User: The target is a hydrogenase maturation protease from the Bacteroidota/Chlorobiota group.

Target sequence: MTPTTLIIGIGNELRGDDGAGPATARCLRELYPQADVMVVQQLTPDLVESVGSHDTVIFVDAAAGADHALIRQVIASRDRTAHGSHLMTPGQLLSLVDALDGRAPRNAFETAIPAQTFEHGAVLSSHAQKGIVEGVEAVCRLINEQQTPV

Starting binder sequence: MNLTEEEIVEEFDKIKDEYKDDPEELYEKLTEFYDYVMDNSNDPEKLKVATKIYVKLFHIIYN

Co-folded model of the target and the binder:
Amino acid sequence: MTPTTLIIGIGNELRGDDGAGPATARCLRELYPQADVMVVQQLTPDLVESVGSHDTVIFVDAAAGADHALIRQVIASRDRTAHGSHLMTPGQLLSLVDALDGRAPRNAFETAIPAQTFEHGAVLSSHAQKGIVEGVEAVCRLINEQQTPV
Amino acid sequence: MNLTEEEIVEEFDKIKDEYKDDPEELYEKLTEFYDYVMDNSNDPEKLKVATKIYVKLFHIIYN
């Protein structure tokens, strides 16, 4: 049975470096046509079905103040400190999947992409563009490590 | 202190009806109540019921 992978690029492409997650996800879509790739402005509860139907889920989001792209493992968590009107974290989304008796992904990761500017209409900064390249490379290494060589 | 499954369903319905015309406030109030249930119950069946309703209401409201 072949493992399934979902990549979720998170951010608003109209707000400068907040588009770094979506940009990274679109690059990965081209490199891994067998992976499911979604681009969303924010995480929402209705994503539970998509997340719960994949073995590996990789969230890709911009991170202000980061110098380099970084991947870390994510576990289910109810993080109420980010509980504004529109924000849901990867950990909160995973907690919904767990609560529904769905098959939680065996592996979940968050890739943070460096970001500096978030103004409406701004293009991706050179800092973010470098971060996207690093993020794509890091996710590629992660996906290759999840596959078992024969 | 511990709501019954029926009380959970009823409260989600009240929130839905009260805020149906204000999607942002509706999302905030549903999330506040969902978190209250998750923090104040250890009964797995209540937690599952609350989660199903929370996810379902988001689908109905925003689709």
């Amino acid at each position: 049975m072949t493992p399934t992978t979902l990549i979720i690029g998170i951010g608003n492409e109209l707000r400068g470096d907040d588009g770094a997650g979506p940009a990274t996800a679109r690059c990965l879509r081209e490199l891994y046509p067998q992976a499911d790739v979604m681009v969303v402005q924010q995480l929402t509860p209705d994503l539970v079905e998509s997340v719960g139907s994949h073995d590996t889920v990789i969230f890709v989001d911009a991170a202000a103040g980061a110098d380099h792209a970084l991947i870390r493992q994510v576990i289910a968590s109810r993080d109420r400190t980010a509980h504004g009107s529109h924000l849901m974290t990867p950990g909160q989304l995973l907690s919904l999947v767990d609560a529904l008796d769905g098959r939680a992904p065996r592996n979940a990761f968050e890739t943070a992409i460096p970001a500096q500017t978030f103004e409406h209409g701004a293009v991706l900064s050179s800092h973010a563009q470098k971060g996207i390249v690093e993020g794509v490379e890091a996710v590629c290494r992660l996906i290759n490590e999840q596959q078992t060589p024969v | 202190m511990n709501l019954t499954e029926e009380e959970i369903v009823e409260e989600f319905d009240k929130i839905k009806d009260e805020y149906k015309d204000d999607p942002e406030e509706l999302y905030e109030k549903l999330t506040e109540f969902y978190d209250y249930v998750m923090d104040n119950s250890n009964d797995p069946e209540k937690l599952k019921v609350a989660t199903k309703i929370y996810v379902k209401l988001f689908h109905i409201i925003y689709n």

Reply: All structures and changes in binding described here are computational predictions, not experimental observations.

User: What does L3M do to the binder?

Reply: Binder Leu3 sits in a loop and has no consistent contact with the target. The variant ranks about the same as the starting design, which remains the incumbent. Methionine finds no partner either, so this exchange of hydrophobic side chains probably leaves the interface alone.

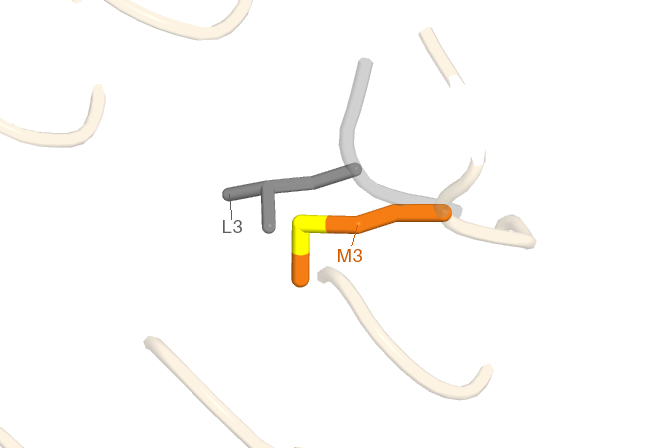
L3M is shown with the old side chain gray and the new one orange; target residues, blue in close-ups, are too distant to appear here. Dashes in these pictures mark polar contacts in a single prediction; the description keeps to bonds found in a majority of the models.

User: What about Y54F?

Reply: Binder Tyr54, in helix 3, rests against target Pro45 and Leu96. Predicted binding is essentially unchanged, and tyrosine stays. Phenylalanine keeps the contact with target Leu96 but loses the one with Pro45. The tyrosine hydroxyl appears dispensable when an aromatic ring remains.

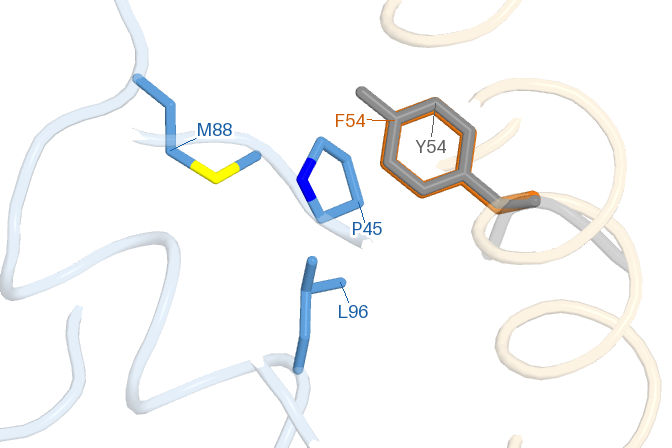
Y54F is shown with target Pro45, Met88 and Leu96.

User: How does D35H fare?

Reply: Binder Asp35, in helix 2, only grazes target Arg78 and Arg80. The variant ranks level with the incumbent and is not kept. Histidine lies against target Arg80 and hydrogen-bonds to it, while binder Asp39 loses its salt bridge to target Arg78. These changes may offset each other.

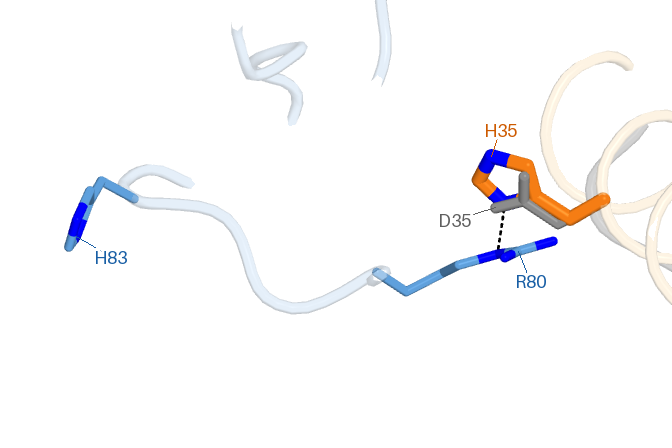
D35H is shown with target Arg80 and His83.

User: What happens with Y34N?

Reply: Binder Tyr34, in helix 2, leans on target Leu96. The mutation is predicted to improve binding and enters the incumbent. The smaller, polar asparagine hardly reaches that leucine, and no new interaction appears, so the contacts do not explain the gain.

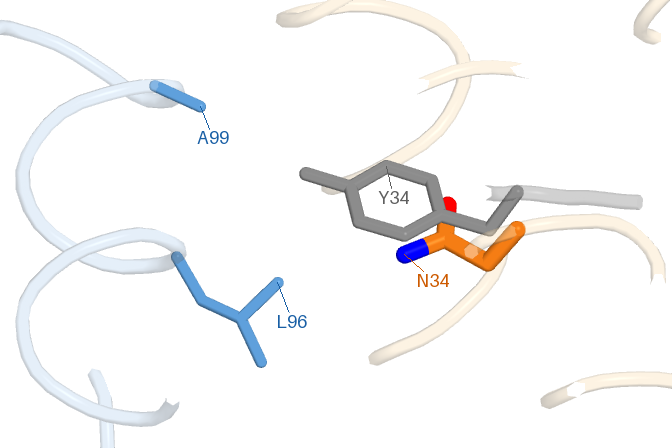
Y34N is shown with target Leu96 and Ala99.

User: And D39I?

Reply: In the incumbent, binder Asp39 in helix 2 has only glancing contact with target Arg78 and Arg80. The result is a large predicted gain, and D39I is carried forward. Isoleucine also just brushes those arginines, while binder Glu28 gains a contact with target His86. Removing a negative charge near arginines is not an obvious way to help, and the local contacts do not account for an effect this large.

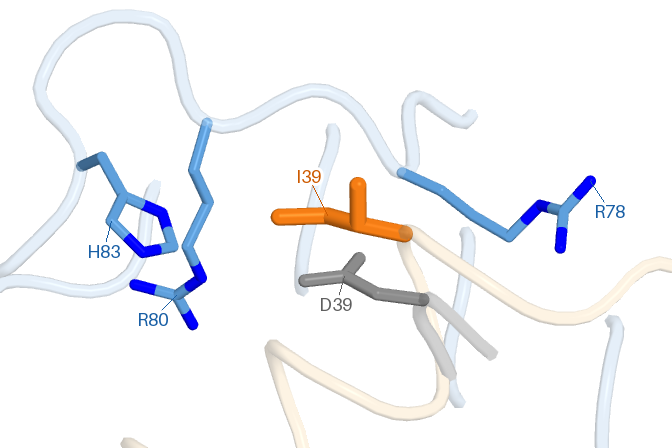
D39I is shown with target Arg78, Arg80 and His83.

User: What does Y27W do?

Reply: Binder Tyr27, in helix 2, lies against target Pro45. This variant ranks better and becomes the incumbent. Tryptophan meets the same proline, while the contact between binder Glu28 and target His86 disappears. Aromatic faces suit proline rings, and the broader indole might cover this one more fully, though that inference is tentative.

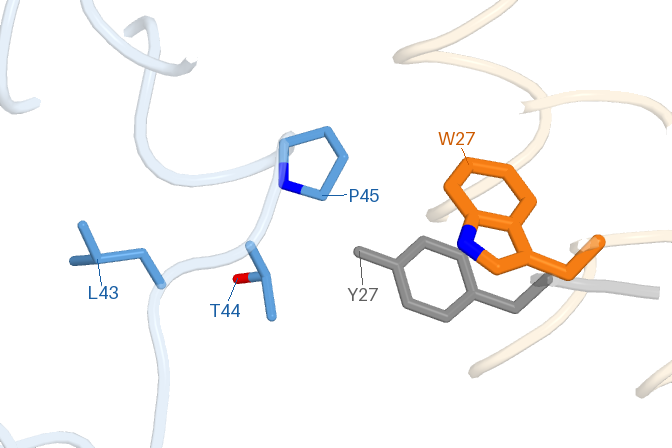
Y27W is shown with target Leu43, Thr44 and Pro45.

User: How about T51E?

Reply: Binder Thr51, in helix 3, nestles among target Leu96, Ala99 and Leu100. The mutation is predicted to impair binding severely, so threonine stays. The variant cannot be placed reliably on the target, leaving its contacts unknown. A likely cause is the cost of putting a longer, charged side chain into a hydrophobic patch.

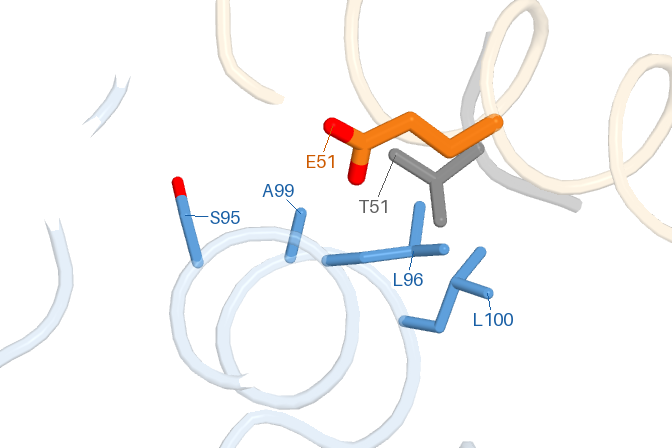
T51E is shown with target Ser95, Leu96, Ala99 and Leu100.

User: What comes of D35A?

Reply: Binder Asp35 in helix 2 now rests against target Arg80 and forms a salt bridge with it. The variant is inferior by the score and is dropped. Alanine still touches that arginine but cannot pair with its charge. Since histidine offers a hydrogen bond and is tolerated in the starting design, a polar interaction with target Arg80 seems to be what matters.

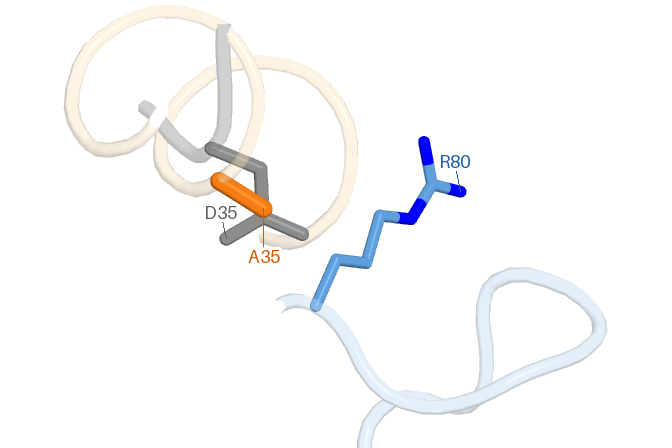
D35A is shown with target Arg80.

User: What about N42D and H59R together?

Reply: Binder Asn42, in a loop, hydrogen-bonds to target Arg78, while binder His59, in helix 3, has no lasting target contact. The pair is predicted to be advantageous, and both mutations join the incumbent. Binder Asp42 forms a salt bridge with target Arg78, and binder Arg59 forms one with target Glu49. Complementary charges plausibly explain the gain, but this variant cannot assign it to either mutation.

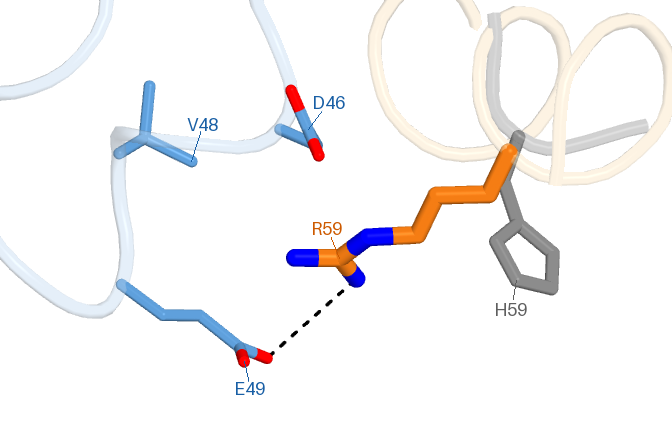
H59R is shown with target Asp46, Val48 and Glu49.

User: How does M38F compare?

Reply: Binder Met38, in helix 2, contacts target Arg78, Arg80, Ser95 and Leu96, with a backbone hydrogen bond to that Arg78. The ranking hardly moves, and methionine is retained. Phenylalanine keeps those neighbours and reaches target Ala99, but the hydrogen bond is absent. Extra hydrophobic contact may compensate for its loss.

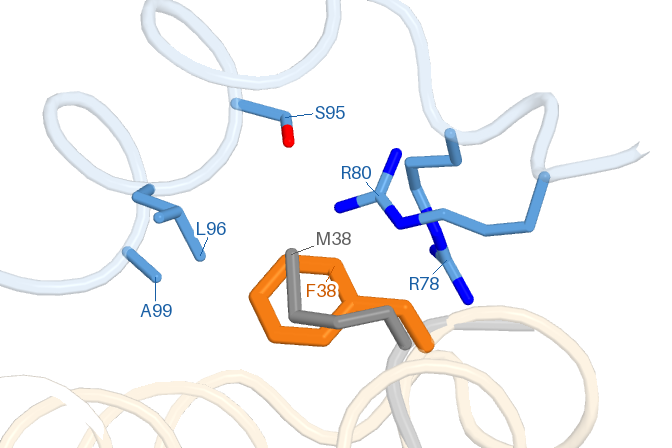
M38F is shown with target Arg78, Arg80, Ser95, Leu96 and Ala99.

User: What is the effect of S41P?

Reply: Binder Ser41, in a loop, makes a backbone hydrogen bond with target Arg78. The predicted loss is large, and the incumbent stands. Proline loses that bond and only skims the arginine. Binder Asp42 also loses its salt bridge to target Arg78, and binder Met38 its contact with target Arg80. Proline has no amide hydrogen and restricts the backbone, so it probably reshapes the loop and displaces its neighbours.

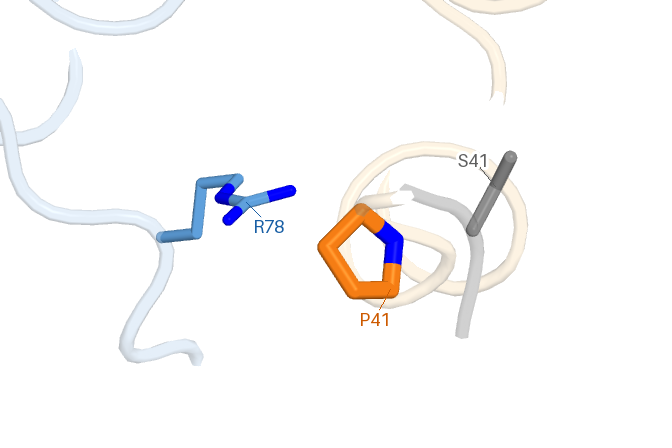
S41P is shown with target Arg78.

User: What happens on restoring tyrosine with W27Y?

Reply: Binder Trp27 in helix 2 sits against target Pro45. The reversal ranks about the same, so tryptophan stays. Tyrosine keeps the proline contact, and binder Glu28 gains a hydrogen bond to target His86, which may make up for the smaller ring. Tryptophan's earlier advantage is therefore uncertain and may depend on the surrounding sequence.

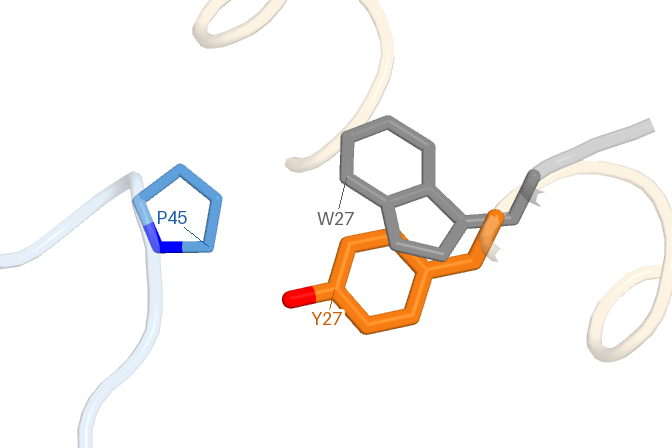
W27Y is shown with target Pro45.

User: And N63Q?

Reply: Binder Asn63 ends the chain in a loop, without a stable target partner. The mutation is predicted to be tolerated, with no gain, and is not adopted. Glutamine makes no persistent contact either, suggesting that a longer reach gives the amide nothing useful to do.

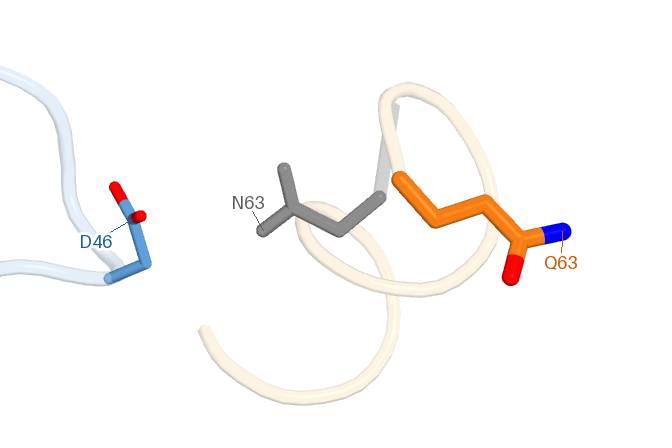
N63Q is shown with target Asp46.

User: What does E25L change?

Reply: Binder Glu25 lies in helix 2 and does not consistently engage the target. The variant is equivalent by the score, leaving the incumbent in place. Leucine is likewise unengaged, which probably explains why replacing a charge with a hydrophobic group matters so little here.

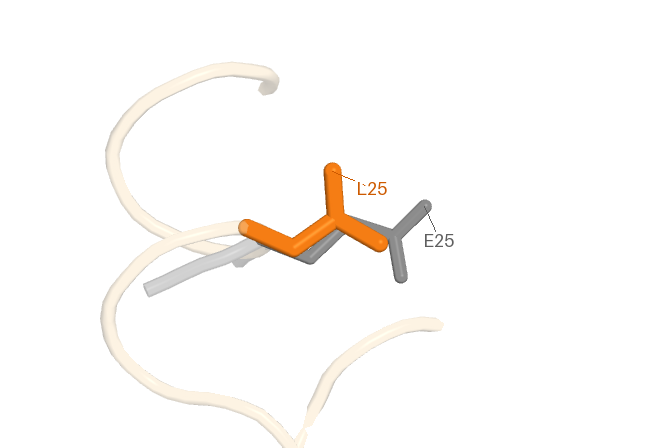
E25L is shown with no target residue near enough to draw.

User: How does R59F fare?

Reply: Binder Arg59, in helix 3, forms a salt bridge with target Glu49. This variant ranks worse, so arginine is kept. Phenylalanine cannot pair with the carboxylate and finds no regular contact in its place. That supports a contribution from the salt bridge, though it does not reveal how much N42D adds.

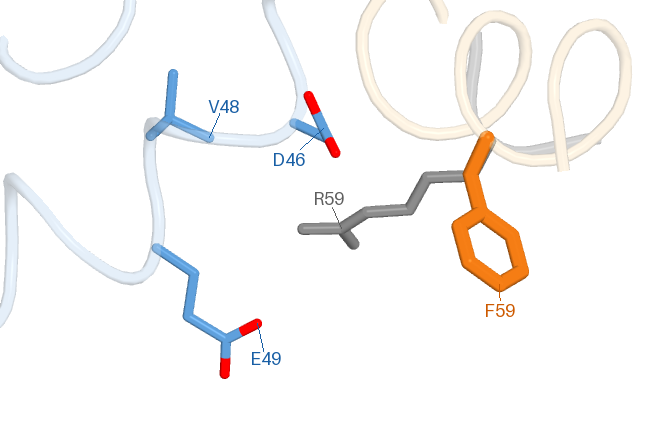
R59F is shown with target Asp46, Val48 and Glu49.

User: What about T51A?

Reply: Binder Thr51 in helix 3 touches target Leu96, Ala99 and Leu100. The mutation is predicted to be highly damaging and is rejected. Alanine retains only target Leu100. Binder Val55 picks up target Leu96, but binder Asp35 loses its salt bridge to target Arg80. Taken with T51E, this suggests a closely fitted site that alanine underfills and for which glutamate is too long or too charged.

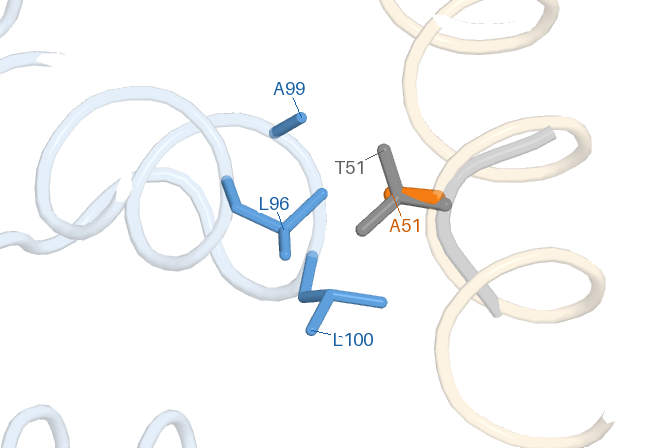
T51A is shown with target Leu96, Ala99 and Leu100.

User: What happens with V55L?

Reply: Binder Val55, in helix 3, fits against target Pro45 and Val48. The outcome is a predicted loss, and valine remains. Leucine keeps those partners and also reaches target Leu100, so the contacts alone do not explain the result. Its greater size and different branching may fit the space less comfortably.

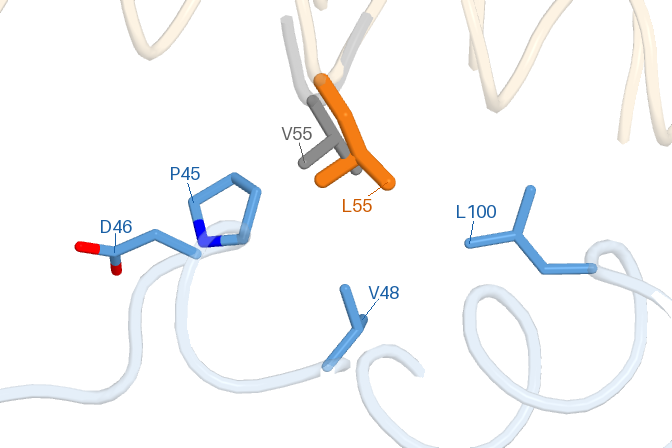
V55L is shown with target Pro45, Asp46, Val48 and Leu100.

User: How about K52R?

Reply: Binder Lys52, in helix 3, lies alongside target Leu100. Predicted binding stays about the same, and lysine is retained. Arginine touches the same leucine, probably because both side chains offer a hydrocarbon stretch beneath their charged tips.

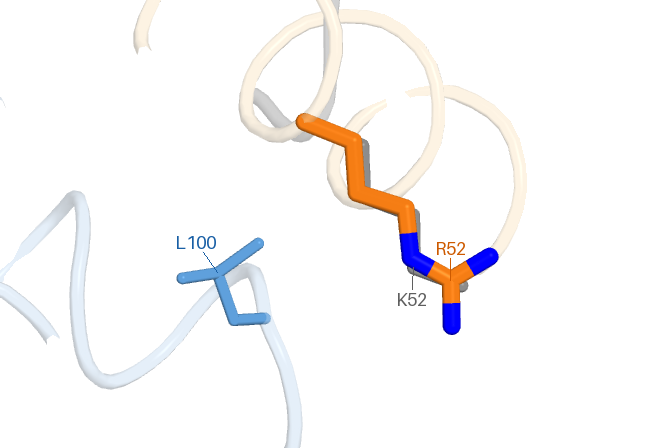
K52R is shown with target Leu100.

User: Which design is best overall?

Reply: The incumbent carrying Y27W, Y34N, D39I, N42D and H59R ranks far better than the starting design, and its interface is predicted with confidence.

Final binder sequence: MNLTEEEIVEEFDKIKDEYKDDPEELWEKLTEFNDYVMINSDDPEKLKVATKIYVKLFRIIYN

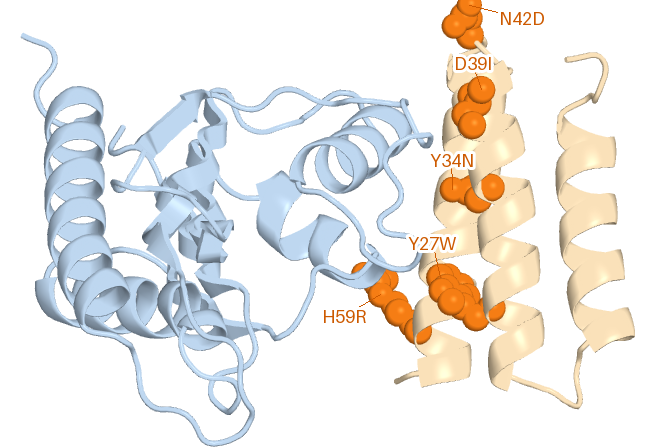
The whole final complex is shown with the target pale blue, the binder pale orange and the side chains that differ from the start as orange spheres.

User: What does this target want from a binder?

Reply: The predictions favor a closely fitted, largely hydrophobic centre with complementary charges around it. On binder helix 3, they favor compact, branched side chains: Thr51 against target Leu96, Ala99 and Leu100, and binder Val55 against target Pro45 and Val48. Aromatic binder residues Trp27, Tyr54 and Phe58 gather around target Pro45. Tyrosine at binder position 27 and phenylalanine at 54 can be tolerated, while 58 is untested. Binder Lys48 and Lys52 meet target Leu100, and binder position 38 accepts either methionine or phenylalanine beside target Leu96.

Around that centre, the favored pairings are binder Asp35 with target Arg80, binder Arg59 with target Glu49 and, with less direct evidence, binder Asp42 with target Arg78. The binder loop at Ser41 appears to need a backbone that can hydrogen-bond to that same Arg78. Binder Asn34 and Ile39 are favored too, although their contacts do not show why.

In the binder, the predictions argue against glutamate or alanine at 51, proline at 41, leucine at 55, and nonpolar replacements that remove the polar pairings at 35 and 59.